Minibinder edits against the PH domain of Rho guanine nucleotide exchange factor 2

The target was the pleckstrin homology (PH) domain of human Rho guanine nucleotide exchange factor 2, and the binder was a helical protein of 94 residues.

Target sequence: KLIHDGCLLWKTATGRFKDVLVLLMTDVLVFLQEKDQKYIFPTLDKPSVVSLQNLIVRDIANQEKGMFLISAAPPEMYEVHTASRDDRSTWIRVIQQSVR

Starting binder sequence: SLKEFLKELQKIRAAAAELNSPPAKVFKRIIKNLIKEFKKADEEEKKEVFEDRVDTYLEFAEAVAKHSDDKKFNKLIKKFIKLLRKLKKILKKQ

In silico complex, binder last:
Amino acid sequence: KLIHDGCLLWKTATGRFKDVLVLLMTDVLVFLQEKDQKYIFPTLDKPSVVSLQNLIVRDIANQEKGMFLISAAPPEMYEVHTASRDDRSTWIRVIQQSVR
Amino acid sequence: SLKEFLKELQKIRAAAAELNSPPAKVFKRIIKNLIKEFKKADEEEKKEVFEDRVDTYLEFAEAVAKHSDDKKFNKLIKKFIKLLRKLKKILKKQ
Repeated sequence: KLIHDGCLLWKTATGRFKDVLVLLMTDVLVFLQEKDQKYIFPTLDKPSVVSLQNLIVRDIANQEKGMFLISAAPPEMYEVHTASRDDRSTWIRVIQQSVR
Repeated sequence: SLKEFLKELQKIRAAAAELNSPPAKVFKRIIKNLIKEFKKADEEEKKEVFEDRVDTYLEFAEAVAKHSDDKKFNKLIKKFIKLLRKLKKILKKQ
């Protein structure tokens, strides 16, 4: 079941940002990238399907559009940026509500 | 001191590289990014930005340690947690 979706900026290992479509489902976040007018899973250095179980979301100080998604198993940190501070607040709220 | 913090981080990064397990590879990358951020920040921004960033890394490290049963990796993650808590105390002082 889809709860929320939107376009975010995914920060890569080199520090560059890529546009991603993020789907918040009942128990996972799914990251998609548009290629050739189709959505595919990103071929990046991190898994593109993230379990909400024990997922931690934190805002980034001095980066009003930035937030971290923290997965413990498998261990991983994702840095994503939203379109605005309000958008970040919405994403944090809906993700935290879905995590329990 | 901050110089000691960087030196200890580099030791933990090197130890993670020797483990070469999937979680150790992620941990190595995360430490690499922390070192880059620390060197890039100016002195005033180091206090404010790094207090928050240290809390973020602590939440990551503590969550990972809770869900891991790899003794060697857990020893490194616990060293990282101790180091982060030490830095947090230094940064809170005026």

The site spanned several strands and adjoining loops of the target. It had a largely nonpolar patch formed by Phe68, Ile70, Pro75 and Met77, bordered by charged residues including Lys46, Arg58 and Glu76. The starting binder, which served as the first running best, met it with helices 2 and 3. All structures and outcomes here were model predictions, and experiments might show otherwise.

Mutant 1. Here D52E/F60V was predicted to lower binding sharply, leaving no reliable pose. Binder Asp52 had formed a salt bridge with target Arg58 and a hydrogen bond to the Ala61 backbone. Binder Phe60 had rested against target Ile70, Pro75, Glu76 and Met77. Valine may have been too small to cover that surface, or glutamate too long for the polar contacts; the two effects could not be separated.

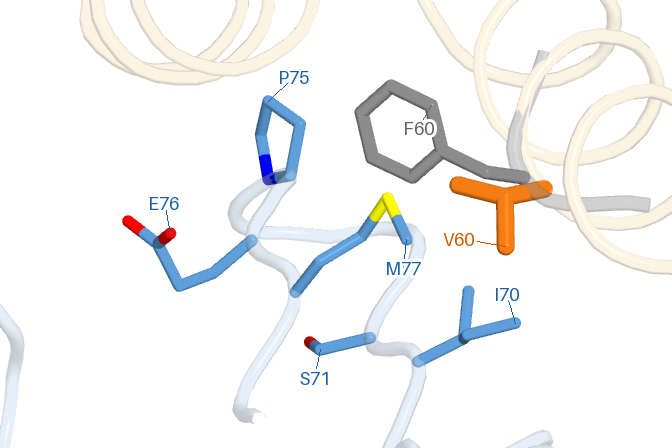
F60V laid onto the earlier pose near target Ile70, Pro75 and Met77, with the old side chain gray, the new one orange and target residues blue. Each close-up shows one of several predicted models, with close polar atoms joined by dashes; the text goes by what most predictions agree on, which may be fewer bonds.

Mutant 2. The R29L/E59K mutant's predicted engagement with the target faded greatly, and no dependable complex emerged. Binder Arg29 had paired with target Glu76, and binder Glu59 with target Arg58. Leucine could form no salt bridge, and lysine would have set a positive charge beside Arg58, so either edit could have been responsible.

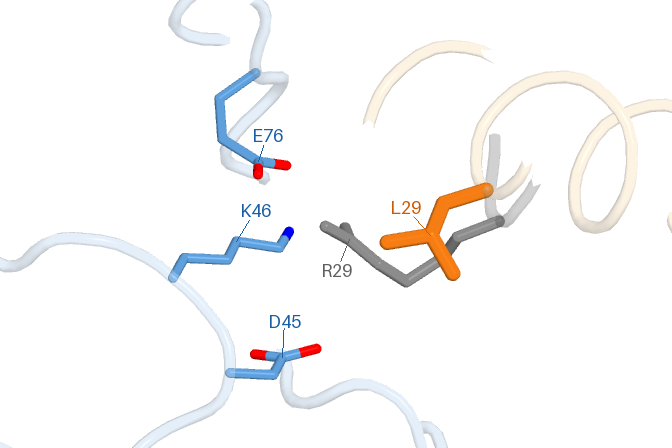
R29L overlaid on the earlier pose, with target Asp45, Lys46 and Glu76.

Mutant 3. E37R was a large regression from the running best in predicted binding. Binder Glu37, on helix 2, had made no lasting contact with the target, yet the mutant could not be placed with confidence. The contacts did not explain this, though reversing a charge can matter without direct contact.

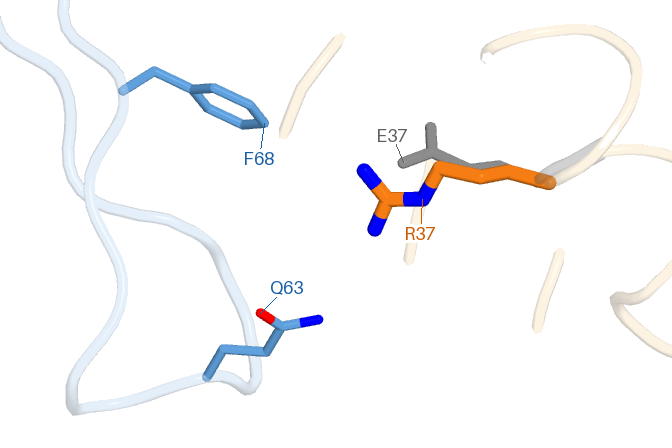
E37R overlaid on the earlier pose, with target Gln63 and Phe68.

Mutant 4. With V64K, predicted binding deteriorated badly relative to the running best, and the pose became uncertain. Binder Val64, on helix 3, had sat against Ala72 and Pro75 in a target loop. A long, charged lysine probably fitted poorly against these small, nonpolar residues.

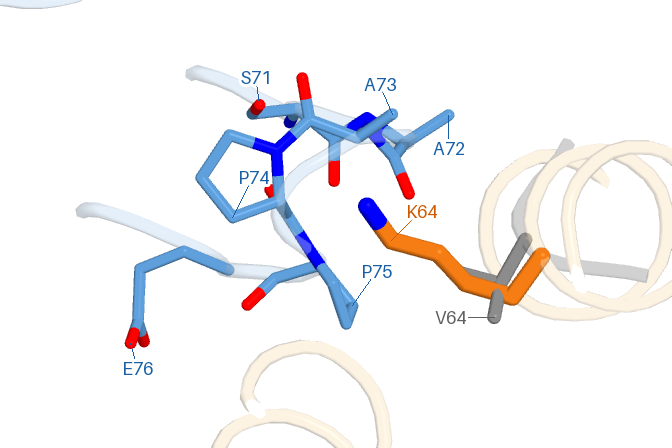
V64K overlaid on the earlier pose, with the target stretch from Ser71 to Glu76.

Mutant 5. Here R53K/F60I lowered predicted binding steeply and gave no trustworthy pose. Binder Arg53 had lain against target Phe68. Lysine kept the charge but lacked arginine's flat guanidinium group, while isoleucine at binder position 60 kept the nonpolar character without the broad ring. Shape may have mattered at either position.

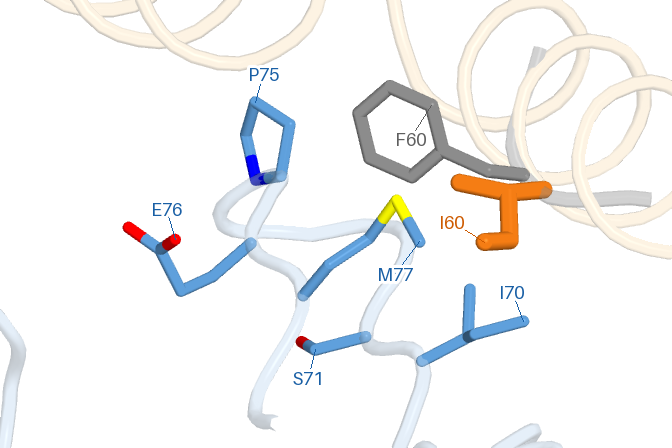
F60I overlaid on the earlier pose, with target Ile70, Pro75, Glu76 and Met77.

Mutant 6. The R53W mutant's modelled engagement with the target fell away greatly, with no settled placement. This edit tested binder position 53 alone. Although tryptophan can stack against a ring such as target Phe68, it did not stand in for arginine, perhaps because it was bulkier, stiffer and uncharged.

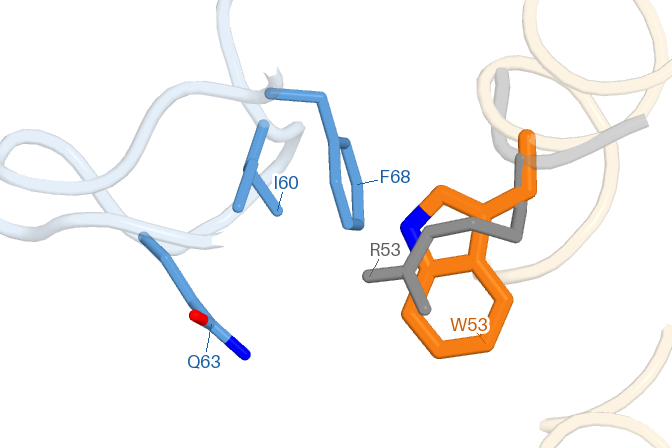
R53W overlaid on the earlier pose, with target Ile60, Gln63 and Phe68.

Mutant 7. D55M/F60G marked a major regression in predicted binding and yielded no credible pose. Binder Asp55 had only grazed target Arg58, and methionine removed its negative charge. Glycine stripped away the binder's Phe60 side chain and could also have loosened helix 3. That seemed the likelier cause, but it was not tested alone.

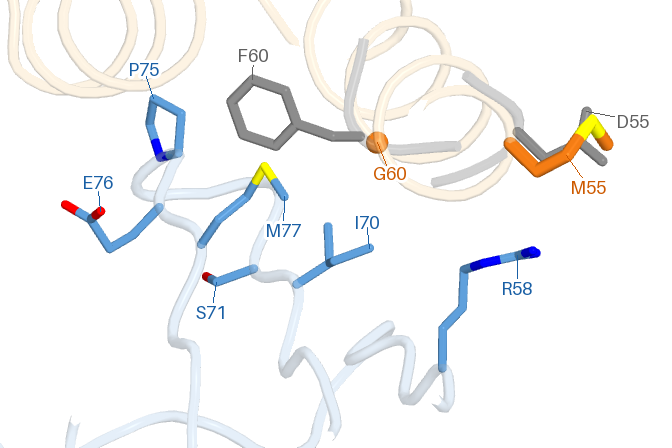
F60G and D55M overlaid on the earlier pose, with target Arg58, Ile70, Pro75 and Met77.

Mutant 8. With V64T, predicted binding improved, and this mutant became the running best. Binder Thr64 kept valine's contact with target Pro75 but no longer touched Ala72. Threonine has nearly the shape of valine, with a hydroxyl in place of one methyl, so a compact, mildly polar residue may have suited this loop. No new hydrogen bond appeared to account for the gain.

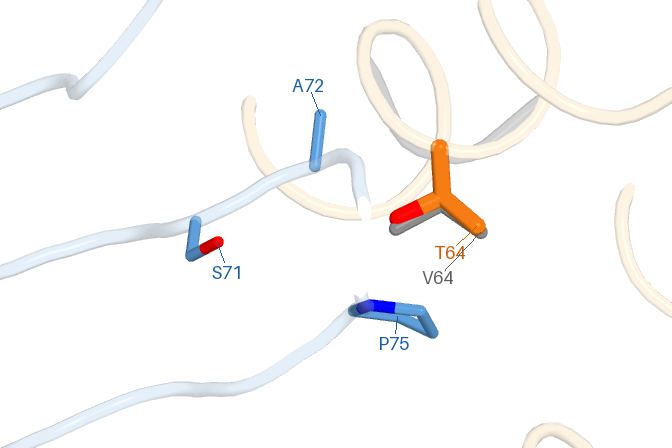
V64T with target Ser71, Ala72 and Pro75.

Mutant 9. Here E59D, added to V64T, was predicted to lower binding greatly. The shorter binder Asp59 kept the salt bridge to target Arg58 and lay against that residue, but lost glutamate's contact with target Ile56. Binder Asp55 gained a salt bridge to Arg58 while binder Asp52 lost its own. Binder Asp52 also gained a hydrogen bond to target Asn62, and binder Thr56 reached target Ile70. These exchanges did not clearly explain so large a loss.

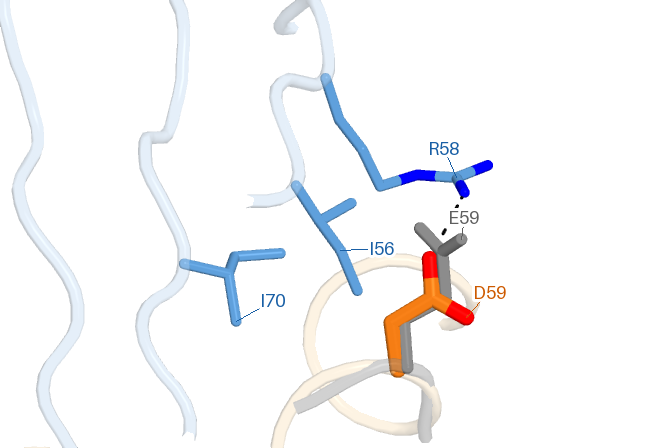
E59D with target Ile56, Arg58 and Ile70.

Mutant 10. The K92R mutant's predicted engagement with the target remained about steady, and the edit was not kept. Binder position 92 lay on helix 4, where neither lysine nor arginine made a lasting contact with the target, and the charge was conserved.

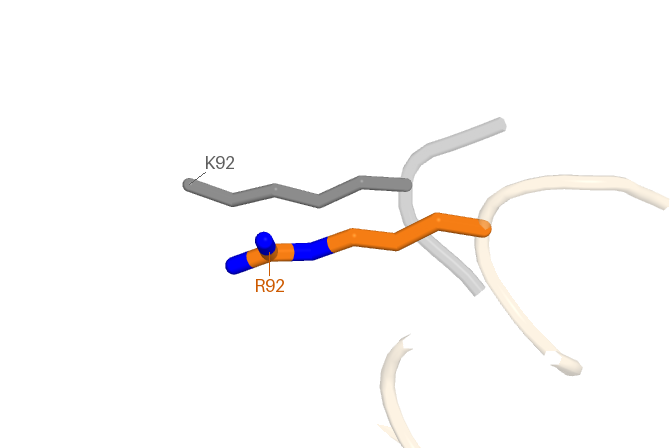
K92R, with no target residue near enough to be drawn.

Mutant 11. V49E brought essentially no change in predicted binding, so the running best stood. At binder position 49, on helix 3, valine and glutamate both rested against target Asn62. This polar loop contact apparently tolerated either a nonpolar or an acidic side chain.

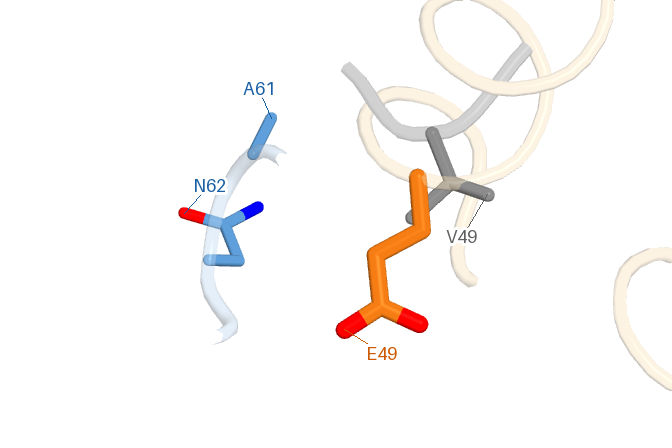
V49E with target Ala61 and Asn62.

Mutant 12. With E45G/R53H, predicted binding deteriorated severely, and no reliable complex was found. Binder Glu45 had made no persistent target contact, but glycine could have weakened helix 3. Histidine, shorter than binder Arg53 and mostly neutral, may have failed to replace it against target Phe68. That reading agreed with R53W, although the pair left the cause open.

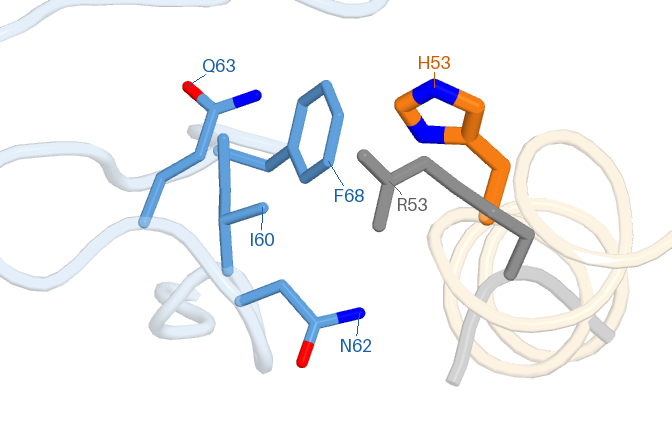
R53H with target Ile60, Asn62, Gln63 and Phe68.

Mutant 13. Here T56I raised predicted binding and joined V64T in the running best. Binder Thr56 had touched target Arg58 and Phe68 and had hydrogen-bonded to Arg58. Isoleucine gave up that bond but kept both packing contacts, and its larger nonpolar surface probably suited the phenyl ring and the aliphatic stem of the arginine. Binder Arg53 gained a salt bridge to target Glu79 while drawing near the like-charged target Lys11, and binder Glu59 lost contact with target Ile56.

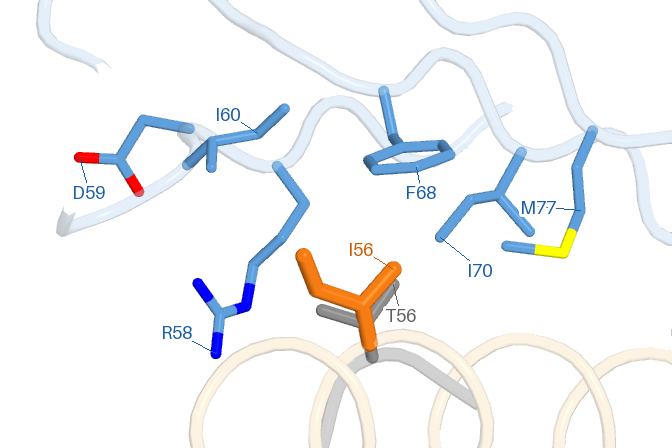
T56I with target Arg58, Phe68, Ile70 and Met77.

Mutant 14. The Y57H/E59D mutant's predicted engagement with the target intensified, and both edits were carried forward. Binder His57 lay against target Met77 as tyrosine had, and binder Asp59 retained the salt bridge to target Arg58. On helix 2, binder Lys36 gained a hydrogen bond to the target's Ala13 backbone. Binder Glu37 paired with target Lys11 and was no longer near the like-charged target Glu79. Less favorably, binder Lys40 approached Lys11, and binder Asp52 lost its bonds to target Arg58 and the Ala61 backbone.

The smaller ring may have let helix 2 settle differently, but neither edit could be credited alone. E59D had fared very poorly in mutant 9, so its effect appeared to depend on the residues around it, which now included binder Ile56 and His57.

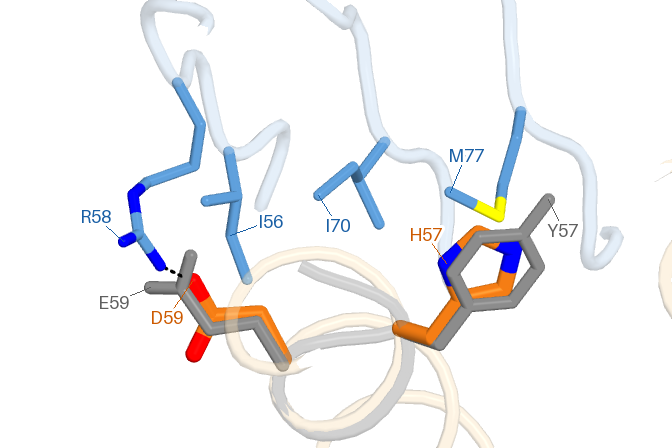
Y57H and E59D with target Ile56, Arg58, Ile70 and Met77.

Mutant 15. R29Y was a regression from the running best in predicted binding and was dropped. Binder Arg29 had by then formed salt bridges with target Asp45 and Glu76, despite lying near the positive Lys46. Tyrosine touched Lys46 and hydrogen-bonded to Glu76, but lost the salt bridges, which probably outweighed any relief from repulsion. Binder Lys36 also lost its bond to target Ala13, and the binder's contacts around target Ala61 and Asn62 were reshuffled.

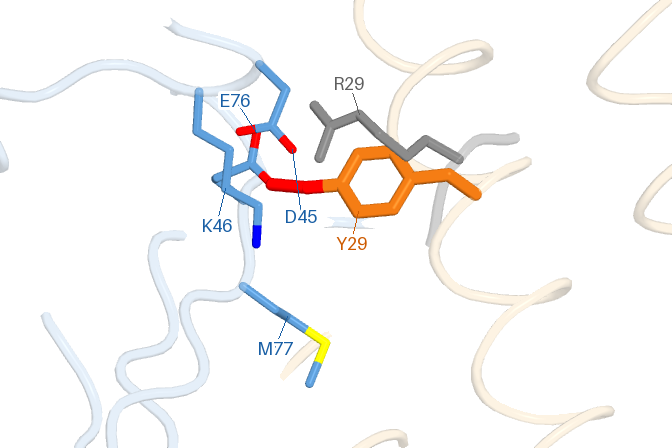
R29Y with target Asp45, Lys46, Glu76 and Met77.

Mutant 16. With K79M, predicted binding persisted nearly unchanged, and the edit was not adopted. Binder position 79 lay on helix 4 and had no lasting target contact as either lysine or methionine, which probably explained why losing the charge mattered little.

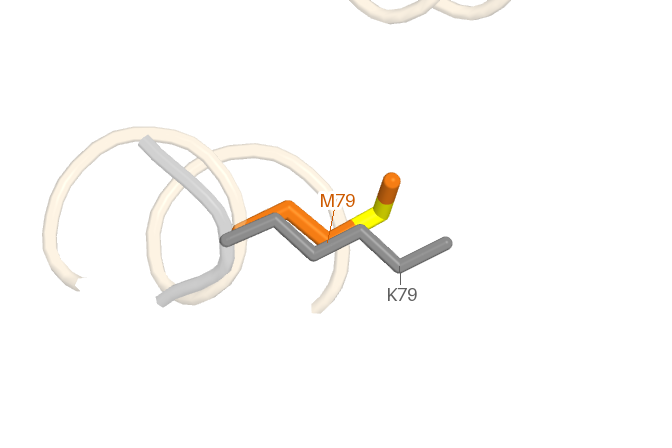
K79M, with no target residue within drawing range.

The best design overall was mutant 14, which carried T56I/Y57H/E59D/V64T. Its predicted binding was far better than that of the starting binder, and its interface was modelled with confidence.

Final binder sequence: SLKEFLKELQKIRAAAAELNSPPAKVFKRIIKNLIKEFKKADEEEKKEVFEDRVDIHLDFAEATAKHSDDKKFNKLIKKFIKLLRKLKKILKKQ

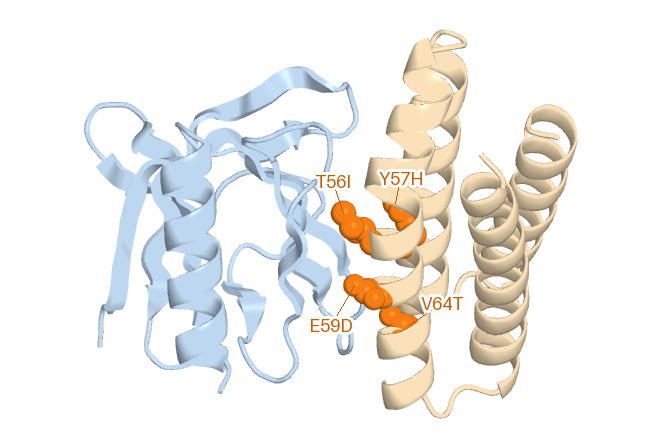
The final complex, with the target pale blue, the binder pale orange and the side chains that differ from the start as orange spheres.

The predictions favored a binder whose helix 3 covered the target's nonpolar patch with closely matched shapes. That meant isoleucine over threonine at binder position 56, against target Phe68 and Arg58, and a compact threonine at 64, against target Pro75. Binder Phe60 spanned target Ile70, Pro75 and Met77, and every mutant replacing it fared very poorly, though each carried a second edit. Binder Ile30 and His57 also covered Met77.

Around the patch, the predictions favored complementary charges. Binder Arg29 faced target Asp45 and Glu76, binder Arg53 lay on target Phe68 and paired with Glu79, and binder Glu37 met target Lys11. An acid at binder position 59 paired with target Arg58, with aspartate favored only in the company of Ile56 and His57. Binder Asp52 and His67 added hydrogen bonds to target Asn62 and Asn54, respectively. The changes to avoid were replacing binder Arg29 or Arg53, reversing the charge at 37, placing lysine at 64 and, probably, shrinking Phe60. The edits tried at binder positions 49, 79 and 92 made little predicted difference.